# A nanobody against a DUF3108 domain-containing protein

The site on this DUF3108 domain-containing protein from Gammaproteobacteria poses a mixed chemical problem. Its strands and loops present leucine, isoleucine and valine alongside glycines and a few polar side chains. A binder has to cover the oily groups without leaving the polar ones buried and unpaired.

Target sequence: MSTSSRAIICILTLVLVSFSEAQTPPQYSLDYQANANGITAKANRSLILQDDQTLHLNNTLEASLGGHLVTRIEQNSIFEITDNQLRPTIYSYQQTGLAQETQTINYNWGALVAISVENEKRWRIELSSSTFDQLSHQAALQQALINGTPNLEFPVIDEDEIETYRYRAINEEVINTPLGAFNATAVERVRNDEGRSTVFWLANDWQFVLIRMEQTDSGLTIVLELNEGTVEGTAMVPLN

Starting nanobody (VHH): EVQLVESGGGLVQAGGSLRLSCVASGITKFAEMMAWYRQPPGNERDWVATIFGDEKIAADSVKGRFTVSRDNAKNTLYLQMNSLEPEDTATYYCWDFNHKIWGQGTLVTVSS

Predicted starting complex, target first:
Amino acid sequence: MSTSSRAIICILTLVLVSFSEAQTPPQYSLDYQANANGITAKANRSLILQDDQTLHLNNTLEASLGGHLVTRIEQNSIFEITDNQLRPTIYSYQQTGLAQETQTINYNWGALVAISVENEKRWRIELSSSTFDQLSHQAALQQALINGTPNLEFPVIDEDEIETYRYRAINEEVINTPLGAFNATAVERVRNDEGRSTVFWLANDWQFVLIRMEQTDSGLTIVLELNEGTVEGTAMVPLN
Amino acid sequence: EVQLVESGGGLVQAGGSLRLSCVASGITKFAEMMAWYRQPPGNERDWVATIFGDEKIAADSVKGRFTVSRDNAKNTLYLQMNSLEPEDTATYYCWDFNHKIWGQGTLVTVSS
Repeated sequence: MSTSSRAIICILTLVLVSFSEAQTPPQYSLDYQANANGITAKANRSLILQDDQTLHLNNTLEASLGGHLVTRIEQNSIFEITDNQLRPTIYSYQQTGLAQETQTINYNWGALVAISVENEKRWRIELSSSTFDQLSHQAALQQALINGTPNLEFPVIDEDEIETYRYRAINEEVINTPLGAFNATAVERVRNDEGRSTVFWLANDWQFVLIRMEQTDSGLTIVLELNEGTVEGTAMVPLN
Repeated sequence: EVQLVESGGGLVQAGGSLRLSCVASGITKFAEMMAWYRQPPGNERDWVATIFGDEKIAADSVKGRFTVSRDNAKNTLYLQMNSLEPEDTATYYCWDFNHKIWGQGTLVTVSS
């Protein structure tokens, strides 16, 4: 009799969960712009499901100061969804201009090892059951918001170690972008380093795709805002 | 650690000139890309001018009046400010794009 409540709870939980499959992340292509304090930036972000069932997340940024291109950044993450978990397989980062930097991470989930390479430096990192790269953890954040998950923590390989990236939802609001107004959830990155801040605005009505990002580093603030985009092949339309 | 120290600020009448300096220390090589920013009282920092190699770029608001230059042998960045206007009143900062550091700033006050 006393064990029946635990068995009933487990049975009910199993019934509710066992018939709910993890959904494939939405495909999208999003273009952003920034223009403040002498900084002009163009960015693109896309998530595409490939024929081999891998997901390709690409992020590009070109930043100019006073009309001169000062840096270009390109990030790529290839990942798959296995057992309701996002598992990156390859991550790459390339920066030119202000700095010359390359990073790659190759994940071997069978051996629970990743090989991280930055320029000429190479590291072997032991994987846990949930480990992301600097780009794919943002896809995991998006999925967590779609699912209504209250705590947002993601183990991320950062050069030579795994660092837990932590986020907090701070409000819901209507924001204005160059494309128009959208309902959004604002999410900030929680850091001990007060010299940097990052806030994402994710569109509630468009499966929480990123529509605005504000980043402050060393007293400089850049705001990227959605200029146009598609989600699941549908052009994004602002609120009336 | 790397430090940037600005100097040359002060009080000047409209139409006057000032030359600001920024000295880098704690590094063996001055960053190739350096900039001047300014912060007017109660406002955010605004970009003023950038030097990248031999190229010099200035914000439209100061173009033709302000000139950025550098002396690599002295690890020093300069801002020559001519035809100063009251709107140029601000704390001026140099910025190192490689080390991502600011100096402490030098105050420029332009009186009418």

Residues are numbered sequentially along each chain, without an antibody numbering scheme. Every structure here is predicted, and every binding outcome is inferred from those predictions rather than measured. Each candidate is built on, and compared with, the best design so far, called the template.

## CDR2 and CDR3 across the site

The first candidate is T50V/W95I/K100H. In the template, the binder's CDR2 residue Thr50 rests on target Leu65. In CDR3, Trp95 covers target Ser218 and Leu220, and Lys100 forms a salt bridge with target Asp217. After these mutations, the binder is predicted to bind more loosely. No reliable pose emerges. Losing a broad ring and a charge pair could be costly, but no single mutation can be blamed.

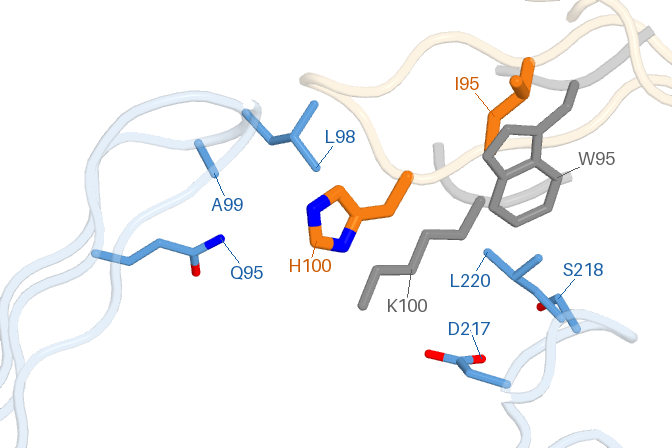
K100H and W95I near target Asp217, Ser218 and Leu220, with old side chains gray, new ones orange and target residues blue. Each close-up shows one of several predicted models, with close polar atoms joined by dashes; a bond that most other predictions lack is treated as absent in the text.

F97L changes a CDR3 ring that lies against target Leu98. The computed verdict is reduced binding. The binder cannot be placed with confidence, so it is only an inference that leucine lacks the reach or flat face this position needs.

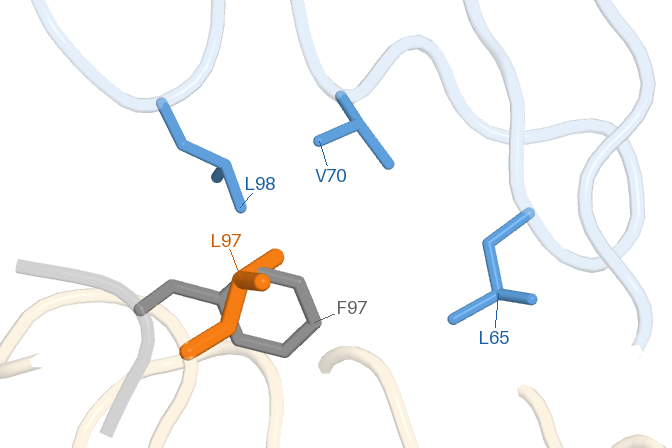
F97L beside target Leu65, Val70 and Leu98.

F52Y/N98V alters one residue in CDR2 and one in CDR3, neither in steady contact with the target. This candidate is predicted to be a greatly improved binder, and it becomes the template. Tyr52 now lies across target Val70 and Leu98, while the binder's Val98 also meets target Leu98. Better coverage of this hydrophobic patch probably explains the gain, though the two mutations share the credit.

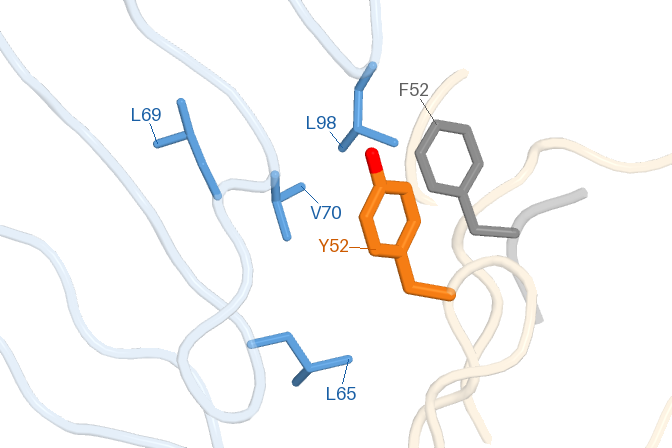
F52Y with target Leu65, Leu69, Val70 and Leu98.

Y52V/I57Y/K100I replaces that tyrosine, the CDR2 isoleucine touching target Leu65, and the lysine paired with target Asp217. With these mutations, the binder is expected to bind far more loosely. There is no dependable pose to inspect. Valine offers less surface than tyrosine and isoleucine cannot form a salt bridge, while Tyr57 may add awkward bulk.

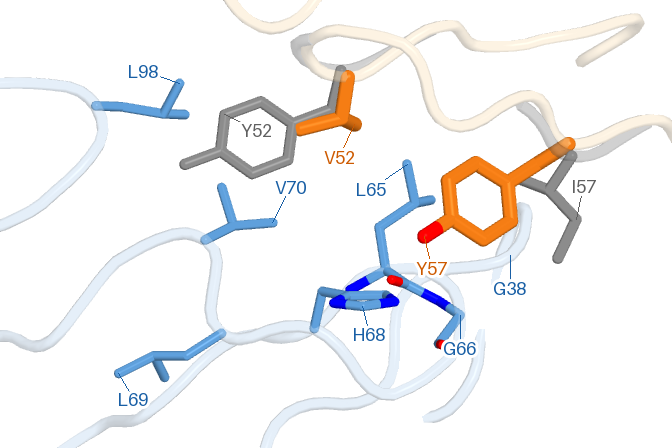
Y52V and I57Y laid onto the template's pose, near target Gly38, Leu65, Val70 and Leu98.

## CDR1 and the patch around target Leu98

E32W swaps a CDR1 glutamate that only grazes target Leu98. The predicted verdict is reduced binding. Trp32 does settle against target Gly97 and Leu98, so the contacts do not explain the loss. Touching more of the target does not guarantee a better design.

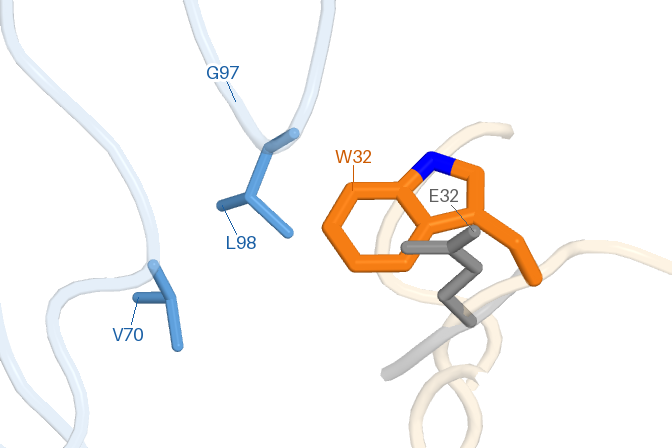
E32W near target Val70, Gly97 and Leu98.

M33V/Y52F shortens the binder's Met33, which spans target Ile39, Val70 and Leu98, and removes the hydroxyl from Tyr52, which shares the latter two partners. The modelled result is a severely impaired binder. Val33 reaches only target Leu98, and Phe52 leaves that residue to lie on target Leu65, His68 and Val70. Together, the mutations seem to break up the joint coverage of the patch.

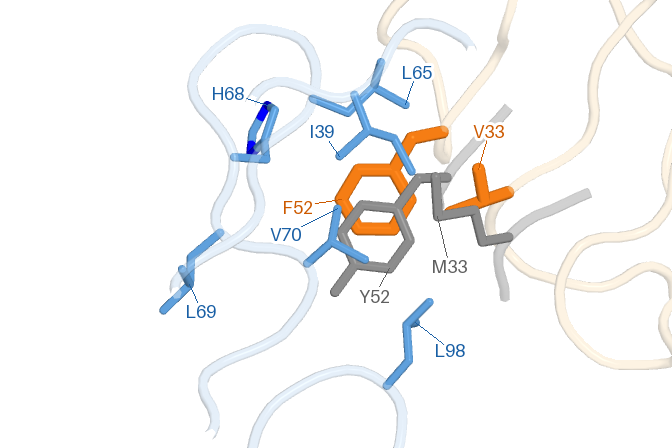
Y52F and M33V among target Ile39, Leu65, His68, Val70 and Leu98.

## The aromatic residues of CDR3

W95Y replaces the indole that sits on target Ser218 and Leu220. After W95Y, the binder is predicted to bind more loosely. Tyr95 keeps only the Leu220 contact, and a new backbone hydrogen bond between binder Lys100 and target Ser218 apparently fails to compensate. Tryptophan's wider face probably fits this surface better.

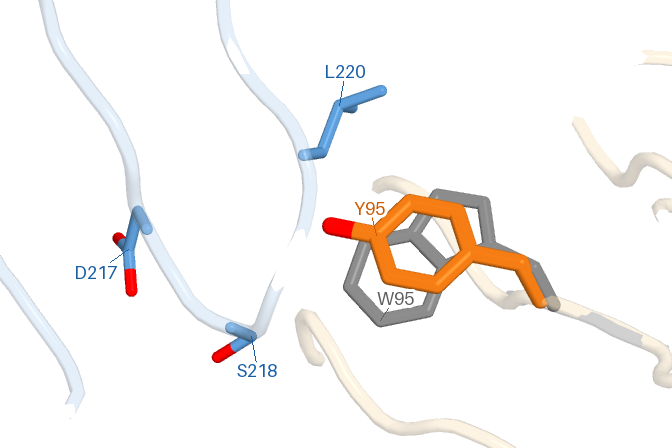
W95Y beside target Asp217, Ser218 and Leu220.

F97Y adds a hydroxyl to Phe97, which in the present template just brushes target Ile39. The computed verdict is improved binding, and the mutation joins the template. Tyr97 rests more fully on Ile39. Taken with F97L, this suggests that the position rewards an aromatic side chain with some reach.

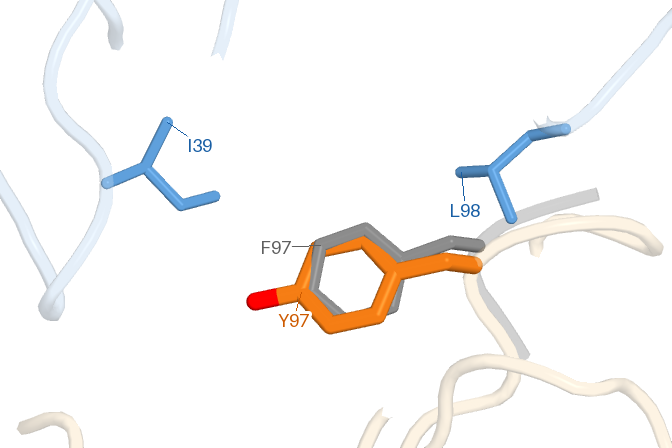
F97Y with target Ile39 and Leu98.

## CDR1 and CDR2 over the target strands

M33L puts a branched side chain in place of the methionine contacting target Ile39, Val70 and Leu98. The prediction is an impaired binder. Leu33 retains only Leu98, although binder Ile57 gains a contact with target Gly38. In this template, methionine's flexible chain may reach surfaces that leucine misses.

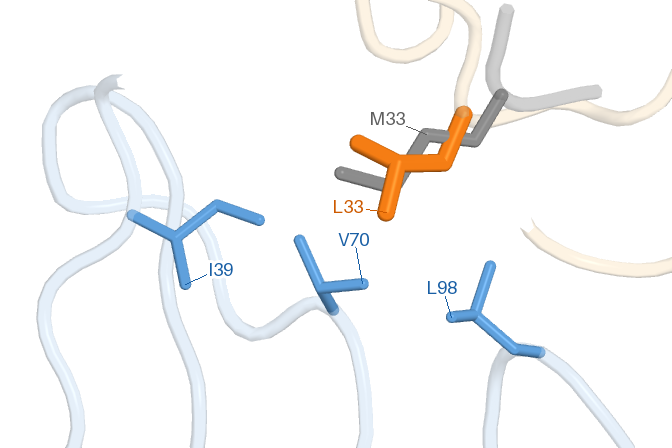
M33L facing target Ile39, Val70 and Leu98.

M33L/E55V/K56S combines the same methionine replacement with two CDR2 mutations. Glu55 lies against target His68, while Lys56 has no stable target partner. After all three, the binder is predicted to bind tighter, and this candidate becomes the template.

Leu33 now touches target Val70 as well as Leu98, Val55 stays on target His68, and Ser56 skims target Leu65. The binder's Trp47 and Thr50 gain hydrogen bonds to the backbone of target Asn37, and Ile57 meets target Gly38. Since M33L alone is unfavorable, the CDR2 pair appears to make the difference, perhaps by letting the binder seat more closely. Their separate contributions are unknown.

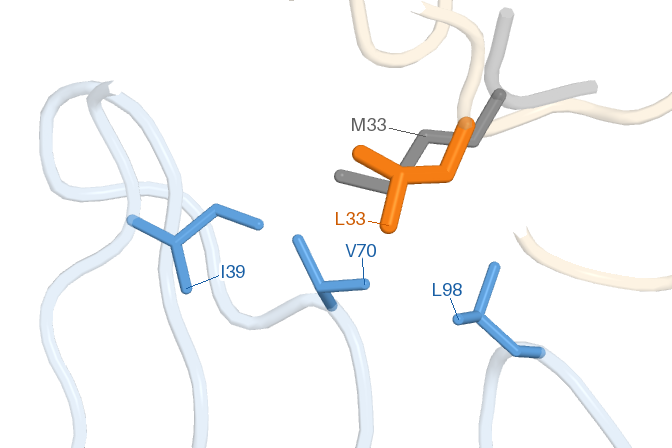
M33L within the triple mutant, with target Ile39, Val70 and Leu98.

L33F/Y52H/Y97R changes three packing residues. Leu33 and Tyr52 share target Val70 and Leu98, Tyr52 also reaches target Leu65, and Tyr97 covers target Ile39. The predicted verdict is sharply reduced binding, with no trustworthy pose. Histidine and arginine may be too polar for these partners, and phenylalanine may crowd its neighbors.

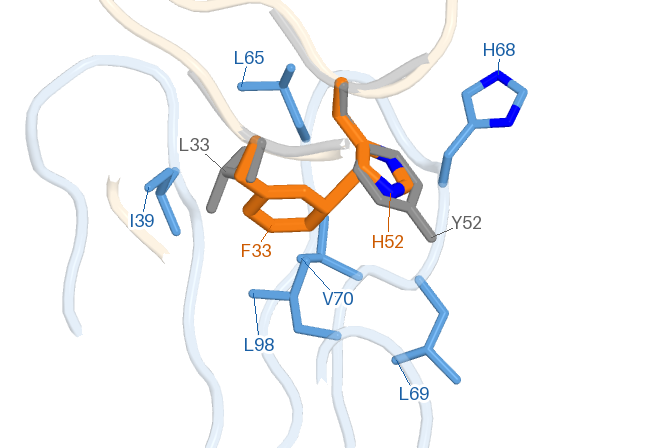
Y52H and L33F laid onto the template's pose, near target Ile39, Leu65, Val70 and Leu98.

Y52R/V55N/I57F stays within CDR2. Besides Tyr52 on its hydrophobic patch, it replaces Val55 on target His68 and Ile57 on target Gly38, Leu65 and Gly66. The computed result is a greatly impaired binder.

The pose shifts. Arg52 hydrogen-bonds to the backbone of target Leu69, Asn55 has no lasting contact, and Phe57 occupies target Leu65, His68 and Val70. Binder Trp47 moves to target Leu65 and Gly66, and Tyr97 picks up target Leu98, while target Asn37 loses its hydrogen bonds with binder Tyr37 and Trp47. The new contacts seem a poor exchange for the old arrangement.

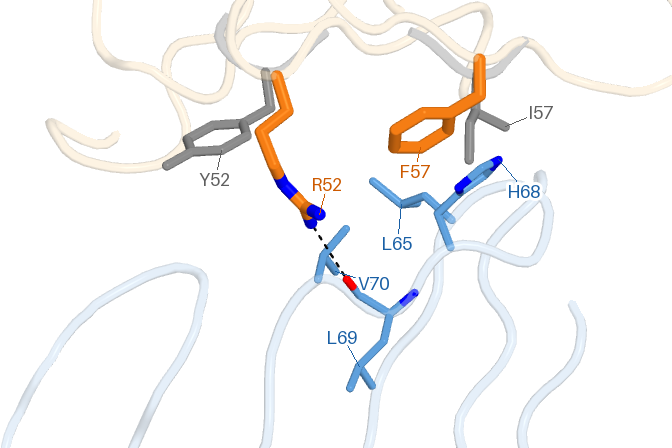
I57F and Y52R near target Leu65, His68, Leu69 and Val70, with the old binder laid onto the new pose.

E32F/Y52S places a ring where Glu32 grazes target Leu98 and removes the one spanning target Leu65, Val70 and Leu98. After this exchange, the binder is expected to bind much more loosely. Phe32 contacts target Val70, Gly97 and Leu98, while Ser52 keeps only Leu65. A ring supplied from CDR1 apparently cannot stand in for Tyr52.

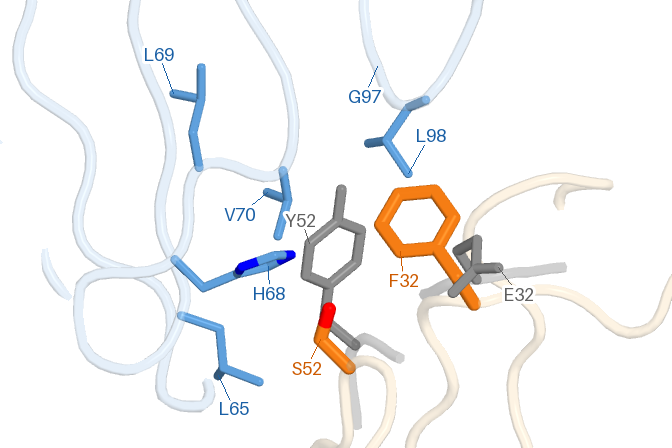
Y52S and E32F around target Leu65, Val70, Gly97 and Leu98.

## The base of CDR2 and the target's Asn37 loop

T50M replaces a threonine that touches target Leu65 and hydrogen-bonds to the backbone of target Asn37. The modelled verdict is greatly reduced binding. No convincing pose is found. Methionine is longer and has no hydroxyl, so it plausibly crowds the loop and forfeits the hydrogen bond.

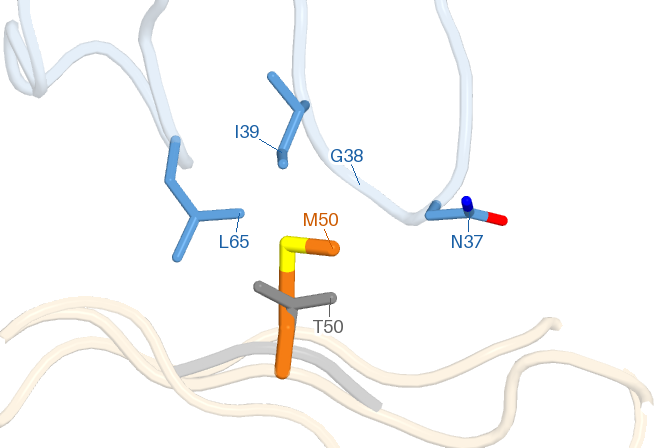
T50M laid onto the template's pose, beside target Asn37, Gly38, Ile39 and Leu65.

T50R/I51A/V98P changes the same threonine along with binder Ile51 and Val98, which lightly touch target Leu65 and Leu98 respectively. The prediction is a severely impaired binder, again without a settled pose. Arginine may be too large here, as methionine seems to be, but alanine could also loosen CDR2 and proline could distort CDR3.

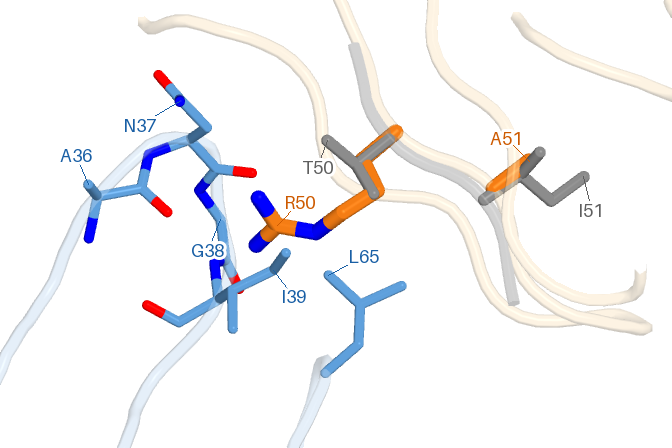
T50R and I51A laid onto the template's pose, near target Ala36, Asn37, Gly38, Ile39 and Leu65.

## The whole interface

The best design carries M33L/F52Y/E55V/K56S/F97Y/N98V. It is predicted to bind far better than the starting nanobody, and its interface is modelled with confidence.

Final sequence: EVQLVESGGGLVQAGGSLRLSCVASGITKFAELMAWYRQPPGNERDWVATIYGDVSIAADSVKGRFTVSRDNAKNTLYLQMNSLEPEDTATYYCWDYVHKIWGQGTLVTVSS

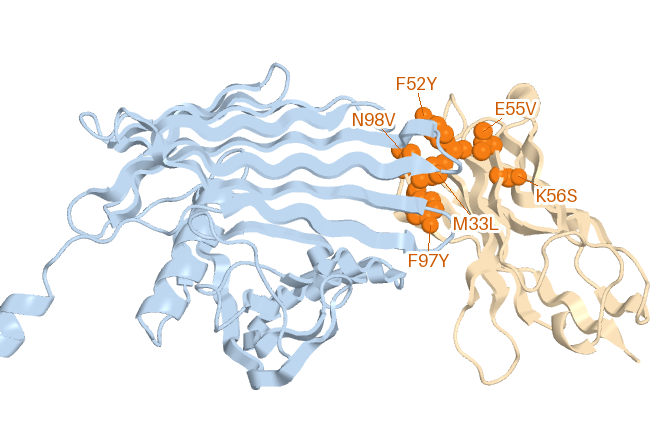
The final complex, with the target pale blue, the binder pale orange and side chains that differ from the start as orange spheres.

The predictions favor fitted hydrophobic coverage of target Leu65, Val70 and Leu98. On the binder, that means tyrosine at 52, introduced together with Val98, and methionine at 33, or leucine when Val55 and Ser56 accompany it. Val55 and Ile57 extend the coverage to target His68 and Gly38. In CDR3, tyrosine is favored at 97 against target Ile39, and tryptophan at 95 against target Ser218 and Leu220.

Polar contacts complete the modelled interface. Binder Tyr37, Trp47 and the small Thr50 hydrogen-bond to target Asn37, Trp102 bonds to the backbone of target Ser218, and Lys100 pairs with target Asp217. Of these binder positions, only 50 is tested alone.

The predictions argue against long side chains at 50, smaller ones at 95 and 97, and aromatic rings at 32. Candidates that give up Tyr52 or Lys100 also fare poorly, although each carries other mutations.